Interviewer: What is the target?

Designer: It is a pentatricopeptide repeat protein from a flowering plant, or possibly one domain of it. The site lies on its helices, mostly toward the C-terminal end.

Interviewer: The target's sequence is MLKDGSSSPNAFTISCALMACARLSVLRFGREIHAYVFRNQSEAEILFVNNCLIDMYSKCGHIDAAQKVFYRIPQKNYVSFTSLMTGYGMHGRGEDALSIFAEMHKSGLSPDGVTLLVLLYACSHSGMVEQGLRYFETMGKDYGLVLVLNTMLVLLIR

The starting 65-residue minibinder is SFLDEILEALESGEIKSKEDAQKIFELLKPAYEEIRKKRGQNPEQRRNYLIQFIKILAKLAEFIQ

The predicted pose of the binder on its target:
């Protein structure tokens, strides 16, 4: 896929390939793409590509590699944090997801409905639902739950 | 209870389509309002009901991908 091109694949093509690897859970091809990204450092600094790598490694069962990619991102965005939190949730590591959530807050990013939905998912999959509920209560009486419900309305129902 | 029946259906795998998840989500909005306004003066009972509600939301979130 990457070896016969007369022109280098761009970030869009790399990201599409990583999303395919994530959906098919094909770690070997994902690692080959990662190695290509590393060798081509102008592409390695693209935030969208690194966020796709986090997702790919998480869905391929390699959460520690996802974590390493995450910490190498110089300026993380919402997708960076929520991708790793989702990965920890898929792996039953809810306490690690909460640690990443705390880092997001300290970085000055305010949680939105997607962030809270991901936190809820991670806590539920890790048997930590009561901890998730306590966090929602610290945001105000119904604020957290209303935000999650509105987000689900948009994302589940359209 | 109503929430117990919904959670059991989700955990059994009988709910497999996004369309079914959408229908269940529409049923939950009135249930949440009942939790807030009139269900139970017992704080422990209300909290246990909220925990079930949250588990259902988490299961429905799996259909969002």
């Amino acid at each position: 896929m990457l070896k016969d091109g007369s022109s280098s694949p761009n970030a869009f093509t790399i990201s599409c390939a990583l999303m395919a690897c994530a959906r098919l859970s094909v770690l070997r091809f994902g690692r080959e793409i990662h190695a290509y990204v590393f060798r081509n450092q102008s592409e390695a600094e693209i935030l969208f590509v690194n966020n796709c790598l986090i997702d790919m490694y998480s869905k391929c069962g390699h959460i520690d590699a996802a974590q390493k990619v995450f910490y190498r991102i110089p300026q993380k965005n919402y997708v960076s944090f929520t991708s790793l939190m989702t990965g920890y949730g898929m792996h039953g590591r809810g306490e690690d997801a909460l640690s990443i959530f705390a880092e997001m807050h300290k970085s000055g990013l305010s949680p939105d409905g997607v962030t809270l939905l991901v936190l809820l998912y991670a806590c539920s999959h890790s048997g930590m639902v009561e901890q998730g509920l306590r966090y929602f209560e610290t945001m105000g009486k119904d604020y957290g739950l209303v935000l999650v419900l509105n987000t689900m309305l948009v994302l589940l129902i359209r | 209870s109503f929430l117990d029946e919904i959670l059991e259906a989700l955990e059994s795998g009988e709910i497999k389509s996004k369309e079914d998840a959408q229908k269940i989500f529409e049923l939950l909005k009135p249930a949440y309002e009942e939790i807030r306004k009139k269900r139970g003066q017992n704080p422990e009972q209300r909290r246990n009901y909220l925990i079930q509600f949250i588990k259902i939301l988490a299961k429905l979130a799996e259909f969002i991908q």

How do we know what a change does?

Designer: Every structure and effect on binding here is computed, not measured. Each mutant is compared with the baseline, the best design so far. Changes are always in the binder, and residues numbered above 65 are the target's.

Interviewer: What does Q65L do, at the binder's tip?

Designer: The starting design has no reliable pose, so Q65 has no assignable contacts. The change is predicted to boost binding greatly, and this becomes the baseline. L65 rests against T86, V118 and Y121, and its backbone hydrogen-bonds to the target's K59. Leucine probably anchors the tip on this largely nonpolar patch better than polar glutamine can.

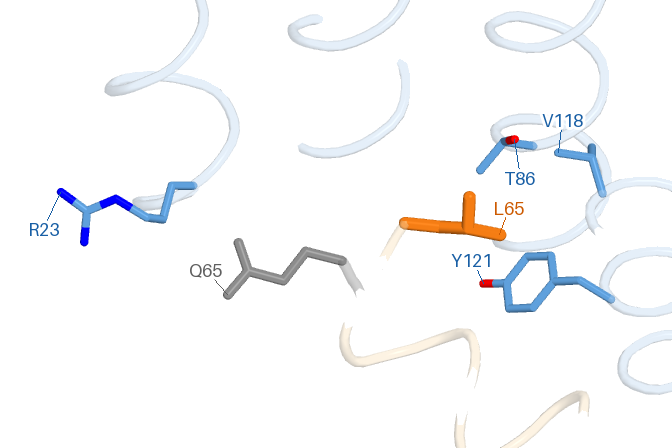
Q65L near the target's T86, V118 and Y121, with the old side chain gray, the new one orange and target residues blue. These views use one predicted model apiece and draw its polar contacts as dashes; only those that persist from model to model count as bonds in the text.

Interviewer: And L50M, in helix 3?

Designer: L50 lies against L133. Predicted affinity hardly moves, so the baseline stays. Methionine keeps L133 and adds L145, while the binder's Y32 and E62 lose some packing. Either flexible hydrophobic side chain seems to serve.

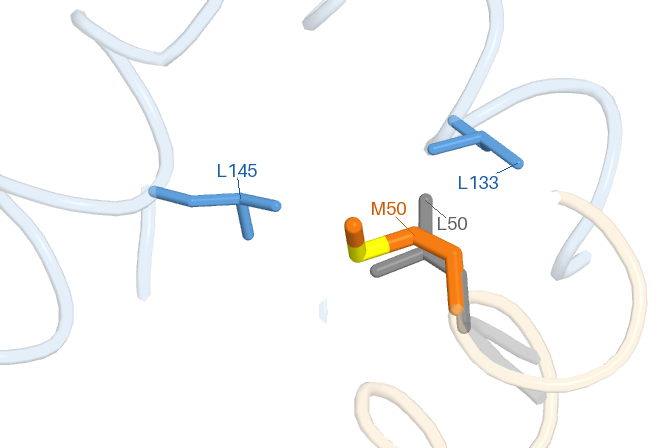
L50M beside the target's L133 and L145.

Interviewer: What about F25S, L50A, I64M and L65R together?

Designer: F25, in helix 2, covers L149, M152, L153, L156 and I157. L50 touches L133, I64 meets M152, L155 and L156, and L65 holds the tip. Predicted affinity falls steeply, with no dependable pose. Stripping hydrophobic surface and charging the tip could both hurt, but their shares can't be separated.

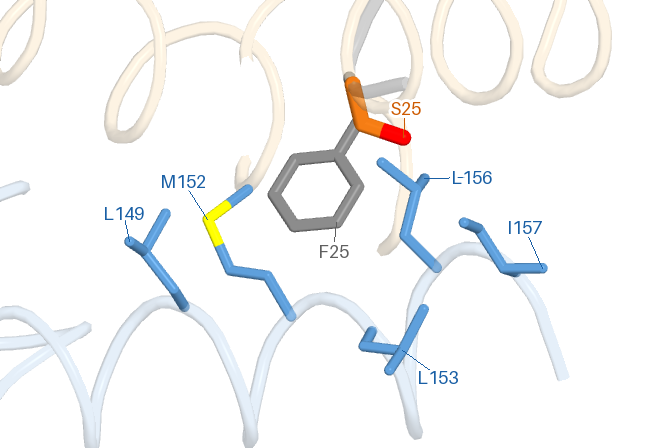
F25S, overlaid on the baseline pose, with the target's L149, M152, L153, L156 and I157.

Interviewer: Suppose that phenylalanine alone changes, as F25Y?

Designer: Its ring spans the patch from L149 to I157, and the change is predicted to weaken binding. Tyrosine hydrogen-bonds to the backbone of L149, but both it and the binder's Q22 lose I157. Accommodating a hydroxyl may cost more on this oily surface than the bond returns.

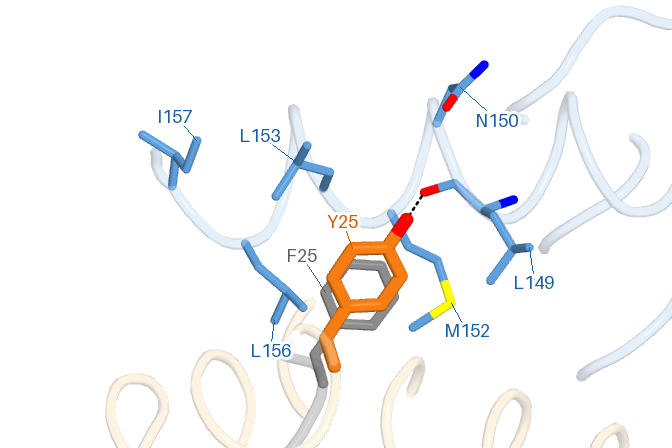
F25Y among the target's L149, M152, L153, L156 and I157.

Interviewer: How do R36H, R47A, L50W and E62P fare?

Designer: R36 forms a salt bridge with D142, and R47 with E130. L50 contacts L133, and E62 hydrogen-bonds to H125. The set brings a large predicted loss and no credible pose. Removing charge pairs, adding bulk and putting proline in a helix are all plausible causes.

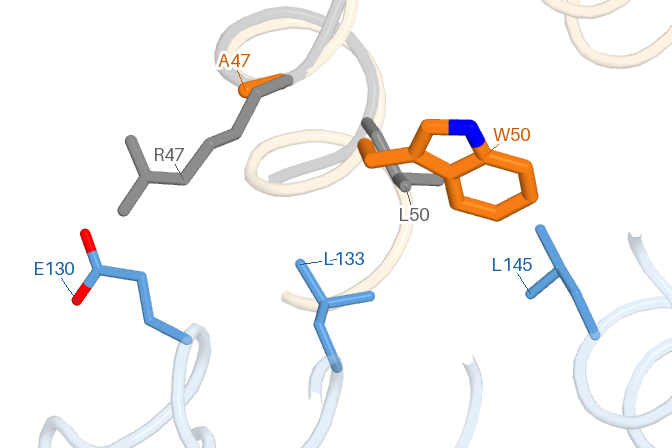
L50W and R47A, overlaid on the baseline pose, near the target's E130, L133 and L145.

Interviewer: And Q22H, R36H, I51M and F63A?

Designer: Q22 touches L156 and I157 and hydrogen-bonds to the L156 backbone. R36 pairs with D142, I51 sits on V129 and E130, and F63 grazes L156. The predicted effect is strongly negative. The pose becomes uncertain, and no single change can be blamed.

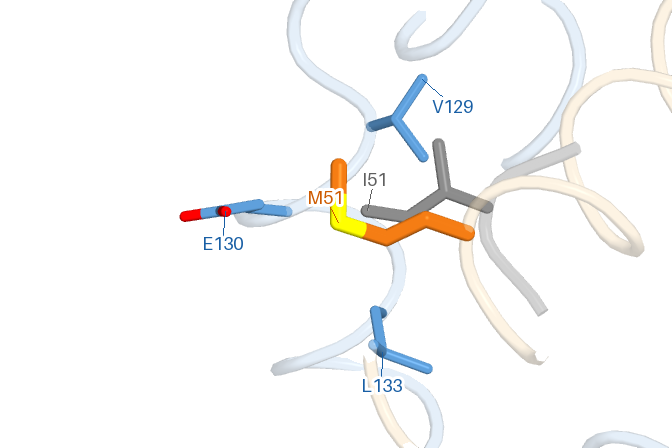
I51M with the target's V129, E130 and L133.

Interviewer: What happens with I54R?

Designer: I54 nestles among L120, V129 and L133. Arginine is predicted to diminish binding sharply, leaving no trustworthy pose. Those neighbors are all nonpolar, so its charge would probably be buried without a partner.

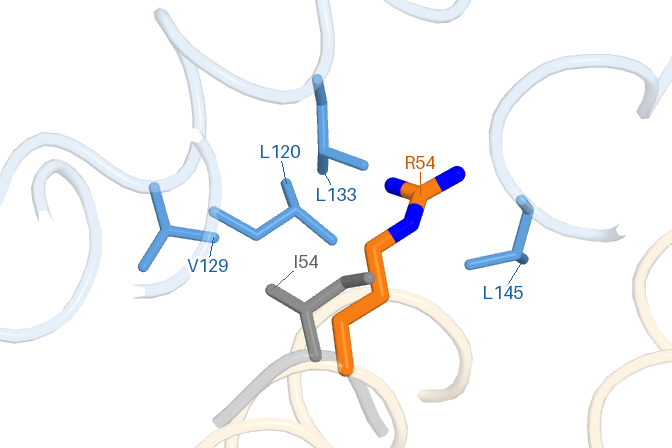
I54R, overlaid on the baseline pose, among the target's L120, V129 and L133.

Interviewer: How about I64F, near the end of helix 3?

Designer: I64 fits against M152, L155 and L156. Predicted affinity falls a long way, and no convincing pose remains. Both residues are hydrophobic, so shape is the likely issue: a rigid ring may not fit where isoleucine does.

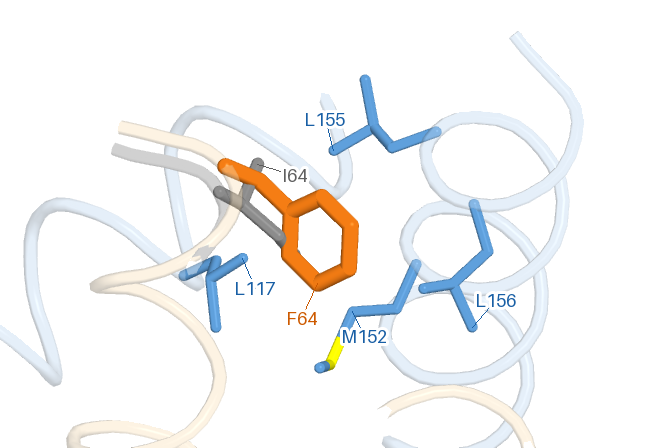
I64F beside the target's M152, L155 and L156.

Interviewer: What does A58D do?

Designer: A58 lightly brushes L120, Y121, S124 and H125. The result is a heavy predicted loss, without a settled pose. Light contact needn't mean spare room. The helix probably passes too close here for a larger, charged group.

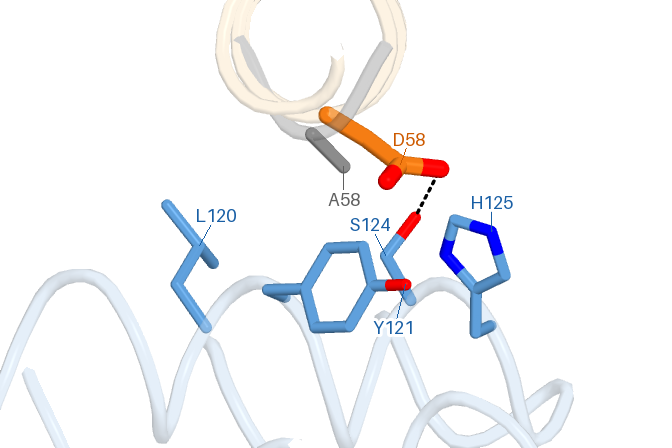
A58D facing the target's L120, Y121, S124 and H125.

Interviewer: And R47M by itself?

Designer: R47 lies along E130 and forms a salt bridge with it. The change is predicted to weaken binding considerably. Methionine touches L133 instead, and the binder's E62 stops packing against H125. A positive charge seems to suit this acidic edge better than an extra nonpolar contact.

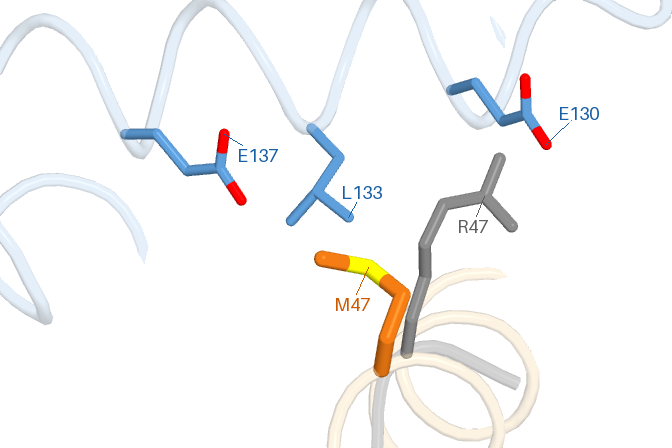
R47M near the target's E130, L133 and E137.

Interviewer: What comes of L50F, F53Y, A58S and L60Y?

Designer: L50 contacts L133 and F53 contacts L149. A58 skims the surface around S124, and L60 grazes M152 and L156. Predicted affinity falls markedly, and the binder shifts. F50 and Y53 reach F136, S58 hydrogen-bonds to S124, and Y60 to the L149 backbone, but F25 leaves M152 and L156. The added bulk may force a poorer fit despite the new bonds.

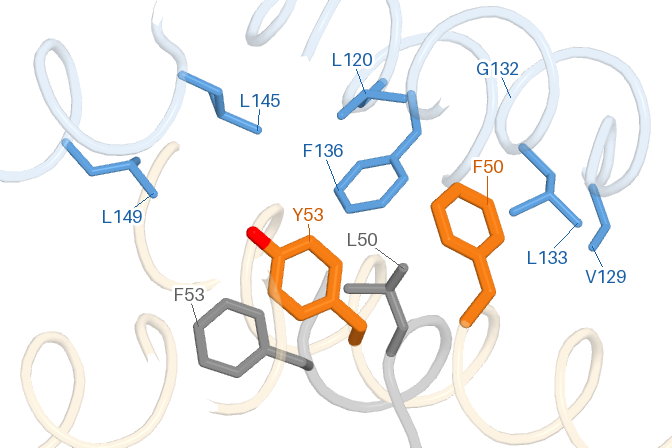
L50F and F53Y with the target's G132, L133, F136 and L149.

Interviewer: What about A21P, in helix 2?

Designer: A21 rests on L156. The predicted effect is very negative. Proline still touches L156, but the binder's K18 loses it and F25 loses M152. Proline lacks the backbone hydrogen a helix needs, so it probably distorts this stretch.

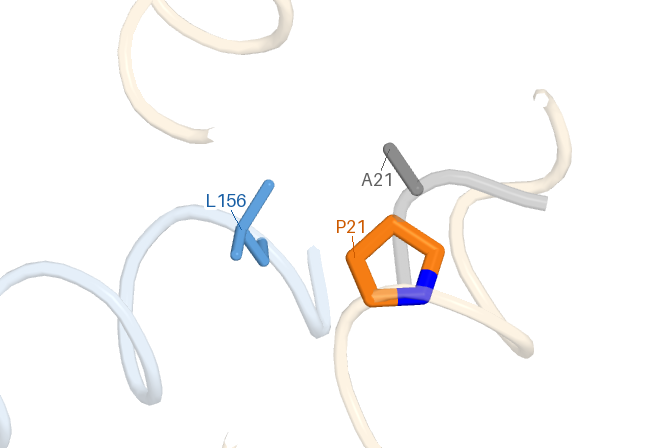
A21P against the target's L156.

Interviewer: And K55R?

Designer: K55 leans on V129. Predicted binding is essentially unchanged, and the baseline stands. Arginine only brushes S124 and V129, while R47 loses its E130 bridge and sits near the like-charged R134. Evidently that bridge alone may not explain why arginine suits position 47.

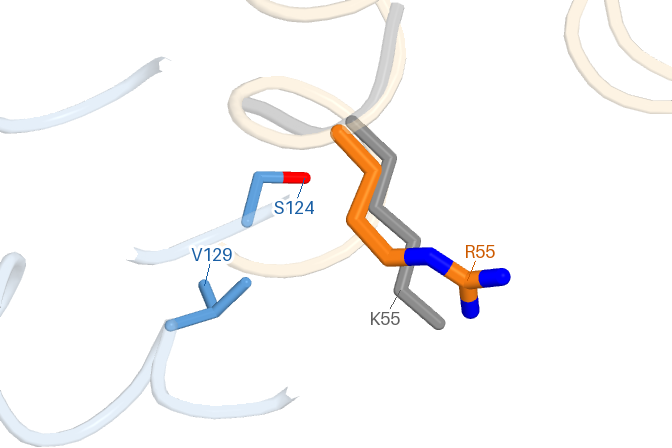
K55R near the target's S124 and V129.

Interviewer: Back at position 21, what does A21G do?

Designer: It removes the methyl group that meets L156. That is predicted to diminish binding severely, and the pose is no longer clear. Glycine, like proline, favors helices less than alanine does, so helix stability may matter alongside the contact.

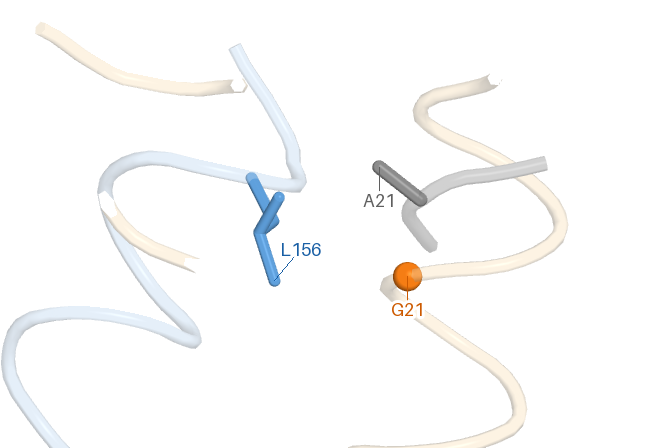
A21G beside the target's L156.

Interviewer: How does L57Q fare?

Designer: L57 presses against L149 and M152. There is a large predicted loss. Glutamine makes only faint contact with them, and the binder's Y32 loses a hydrogen bond to D142. A polar amide is probably ill suited to the hydrophobic center of the interface.

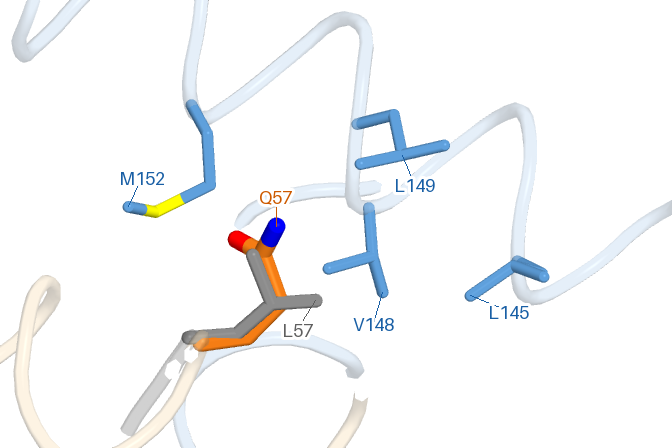
L57Q near the target's V148, L149 and M152.

Interviewer: What about D4E, I15F, F25L and R39Y?

Designer: D4 and I15 have no lasting target contacts. F25 covers its hydrophobic patch, and R39, in a loop, touches K141 and pairs with D142. The predicted effect is about neutral, so the baseline is kept. L25 retains only M152 and L153, and the other three make no consistent contact. Neither the ring nor R39's bridge looks essential, though effects could cancel.

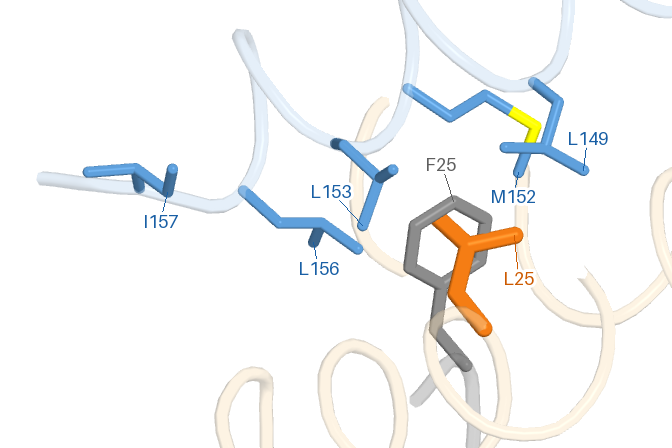
F25L over the target's L149, M152, L153, L156 and I157.

Interviewer: And F63L?

Designer: F63 only just reaches L156. Predicted affinity falls sharply, and the binder has no reliable pose. So slight a contact doesn't explain that. The ring might support the binder's own fold.

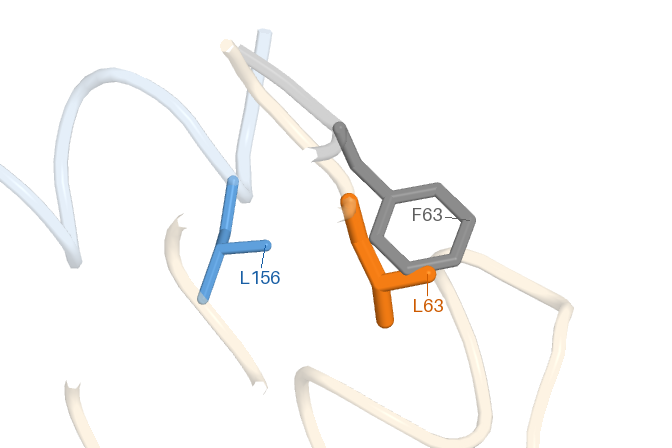
F63L near the target's L156.

Interviewer: What happens with I51K?

Designer: I51 sits on V129 and E130. The change is predicted to strengthen binding, and the mutant becomes the baseline. Lysine keeps both contacts and adds a salt bridge to E130, although the binder's E62 loses H125. Its carbon chain can cover nonpolar surface while its tip meets the acid, which probably explains the gain.

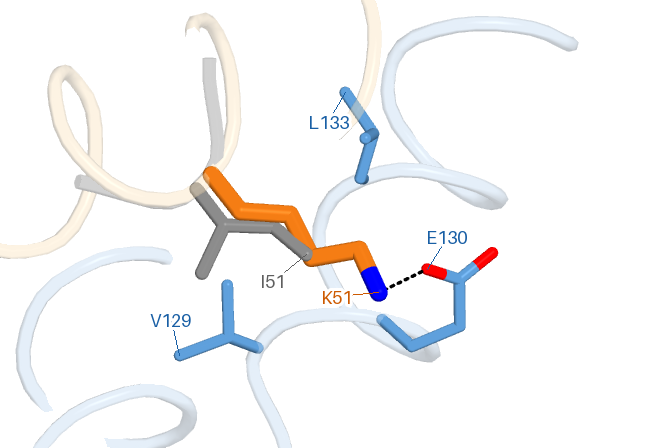
I51K with the target's V129, E130 and L133.

Interviewer: And F25V, K55I, L57I and A58G on that baseline?

Designer: F25 spans L149 to I157, K55 touches V129, L57 meets L120, L149 and M152, and A58 brushes L120, Y121 and S124. Together they give a predicted gain and are kept. V25 holds L149, M152 and L153, I55 stays on V129, I57 adds V148, and G58 makes only light contact. The binder's A21 now meets L156, and its L28 and K29 reach L149, while F53 leaves L149 and Q22 loses its hydrogen bond. Smaller side chains may let the helices settle closer, but no change can be credited alone.

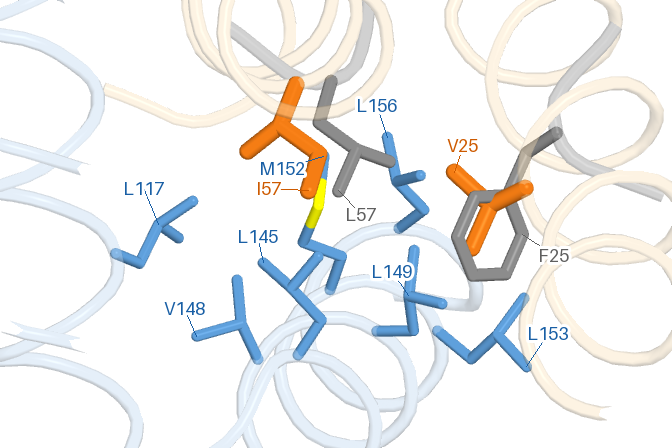
L57I and F25V among the target's V148, L149, M152 and L153.

Interviewer: Which design comes out best overall?

Designer: That one, carrying F25V, I51K, K55I, L57I, A58G and Q65L. It has a confidently modelled interface and is predicted to bind far better than the start. Its sequence is SFLDEILEALESGEIKSKEDAQKIVELLKPAYEEIRKKRGQNPEQRRNYLKQFIIIIGKLAEFIL

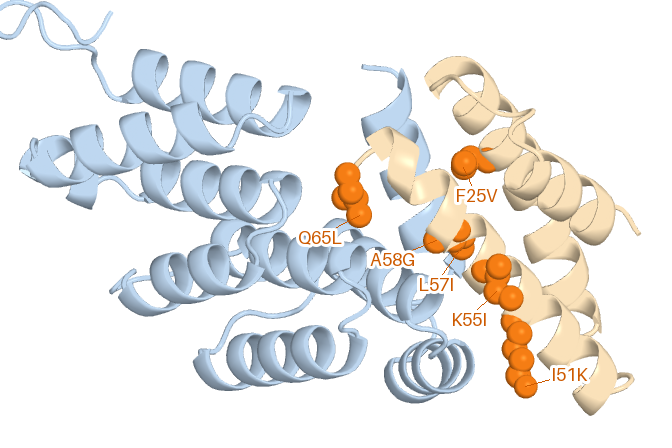
The final complex, with the target pale blue, the binder pale orange and side chains that differ from the start as orange spheres.

Interviewer: So what does this target want from a binder?

Designer: The predictions favor a hydrophobic face built from helices 2 and 3. Leucine at 65 caps T86, V118 and Y121. Aliphatic residues at 54, 57 and 64 follow the strip from L133 and L120 to M152 and L156. Position 25 needs a nonpolar side chain over M152 and L153, though not necessarily a ring, and 50 accepts leucine or methionine. At the edge, they favor positive residues at 47 and 51, near E130 and E137. They also favor alanine at 21, phenylalanine at 63 and something very small at 58.

They disfavor charged or polar groups in the hydrophobic center, a ring at 64, a hydroxyl on the ring at 25, and proline or glycine at 21. Extra hydrogen bonds are not predicted to pay when they come at the expense of close packing.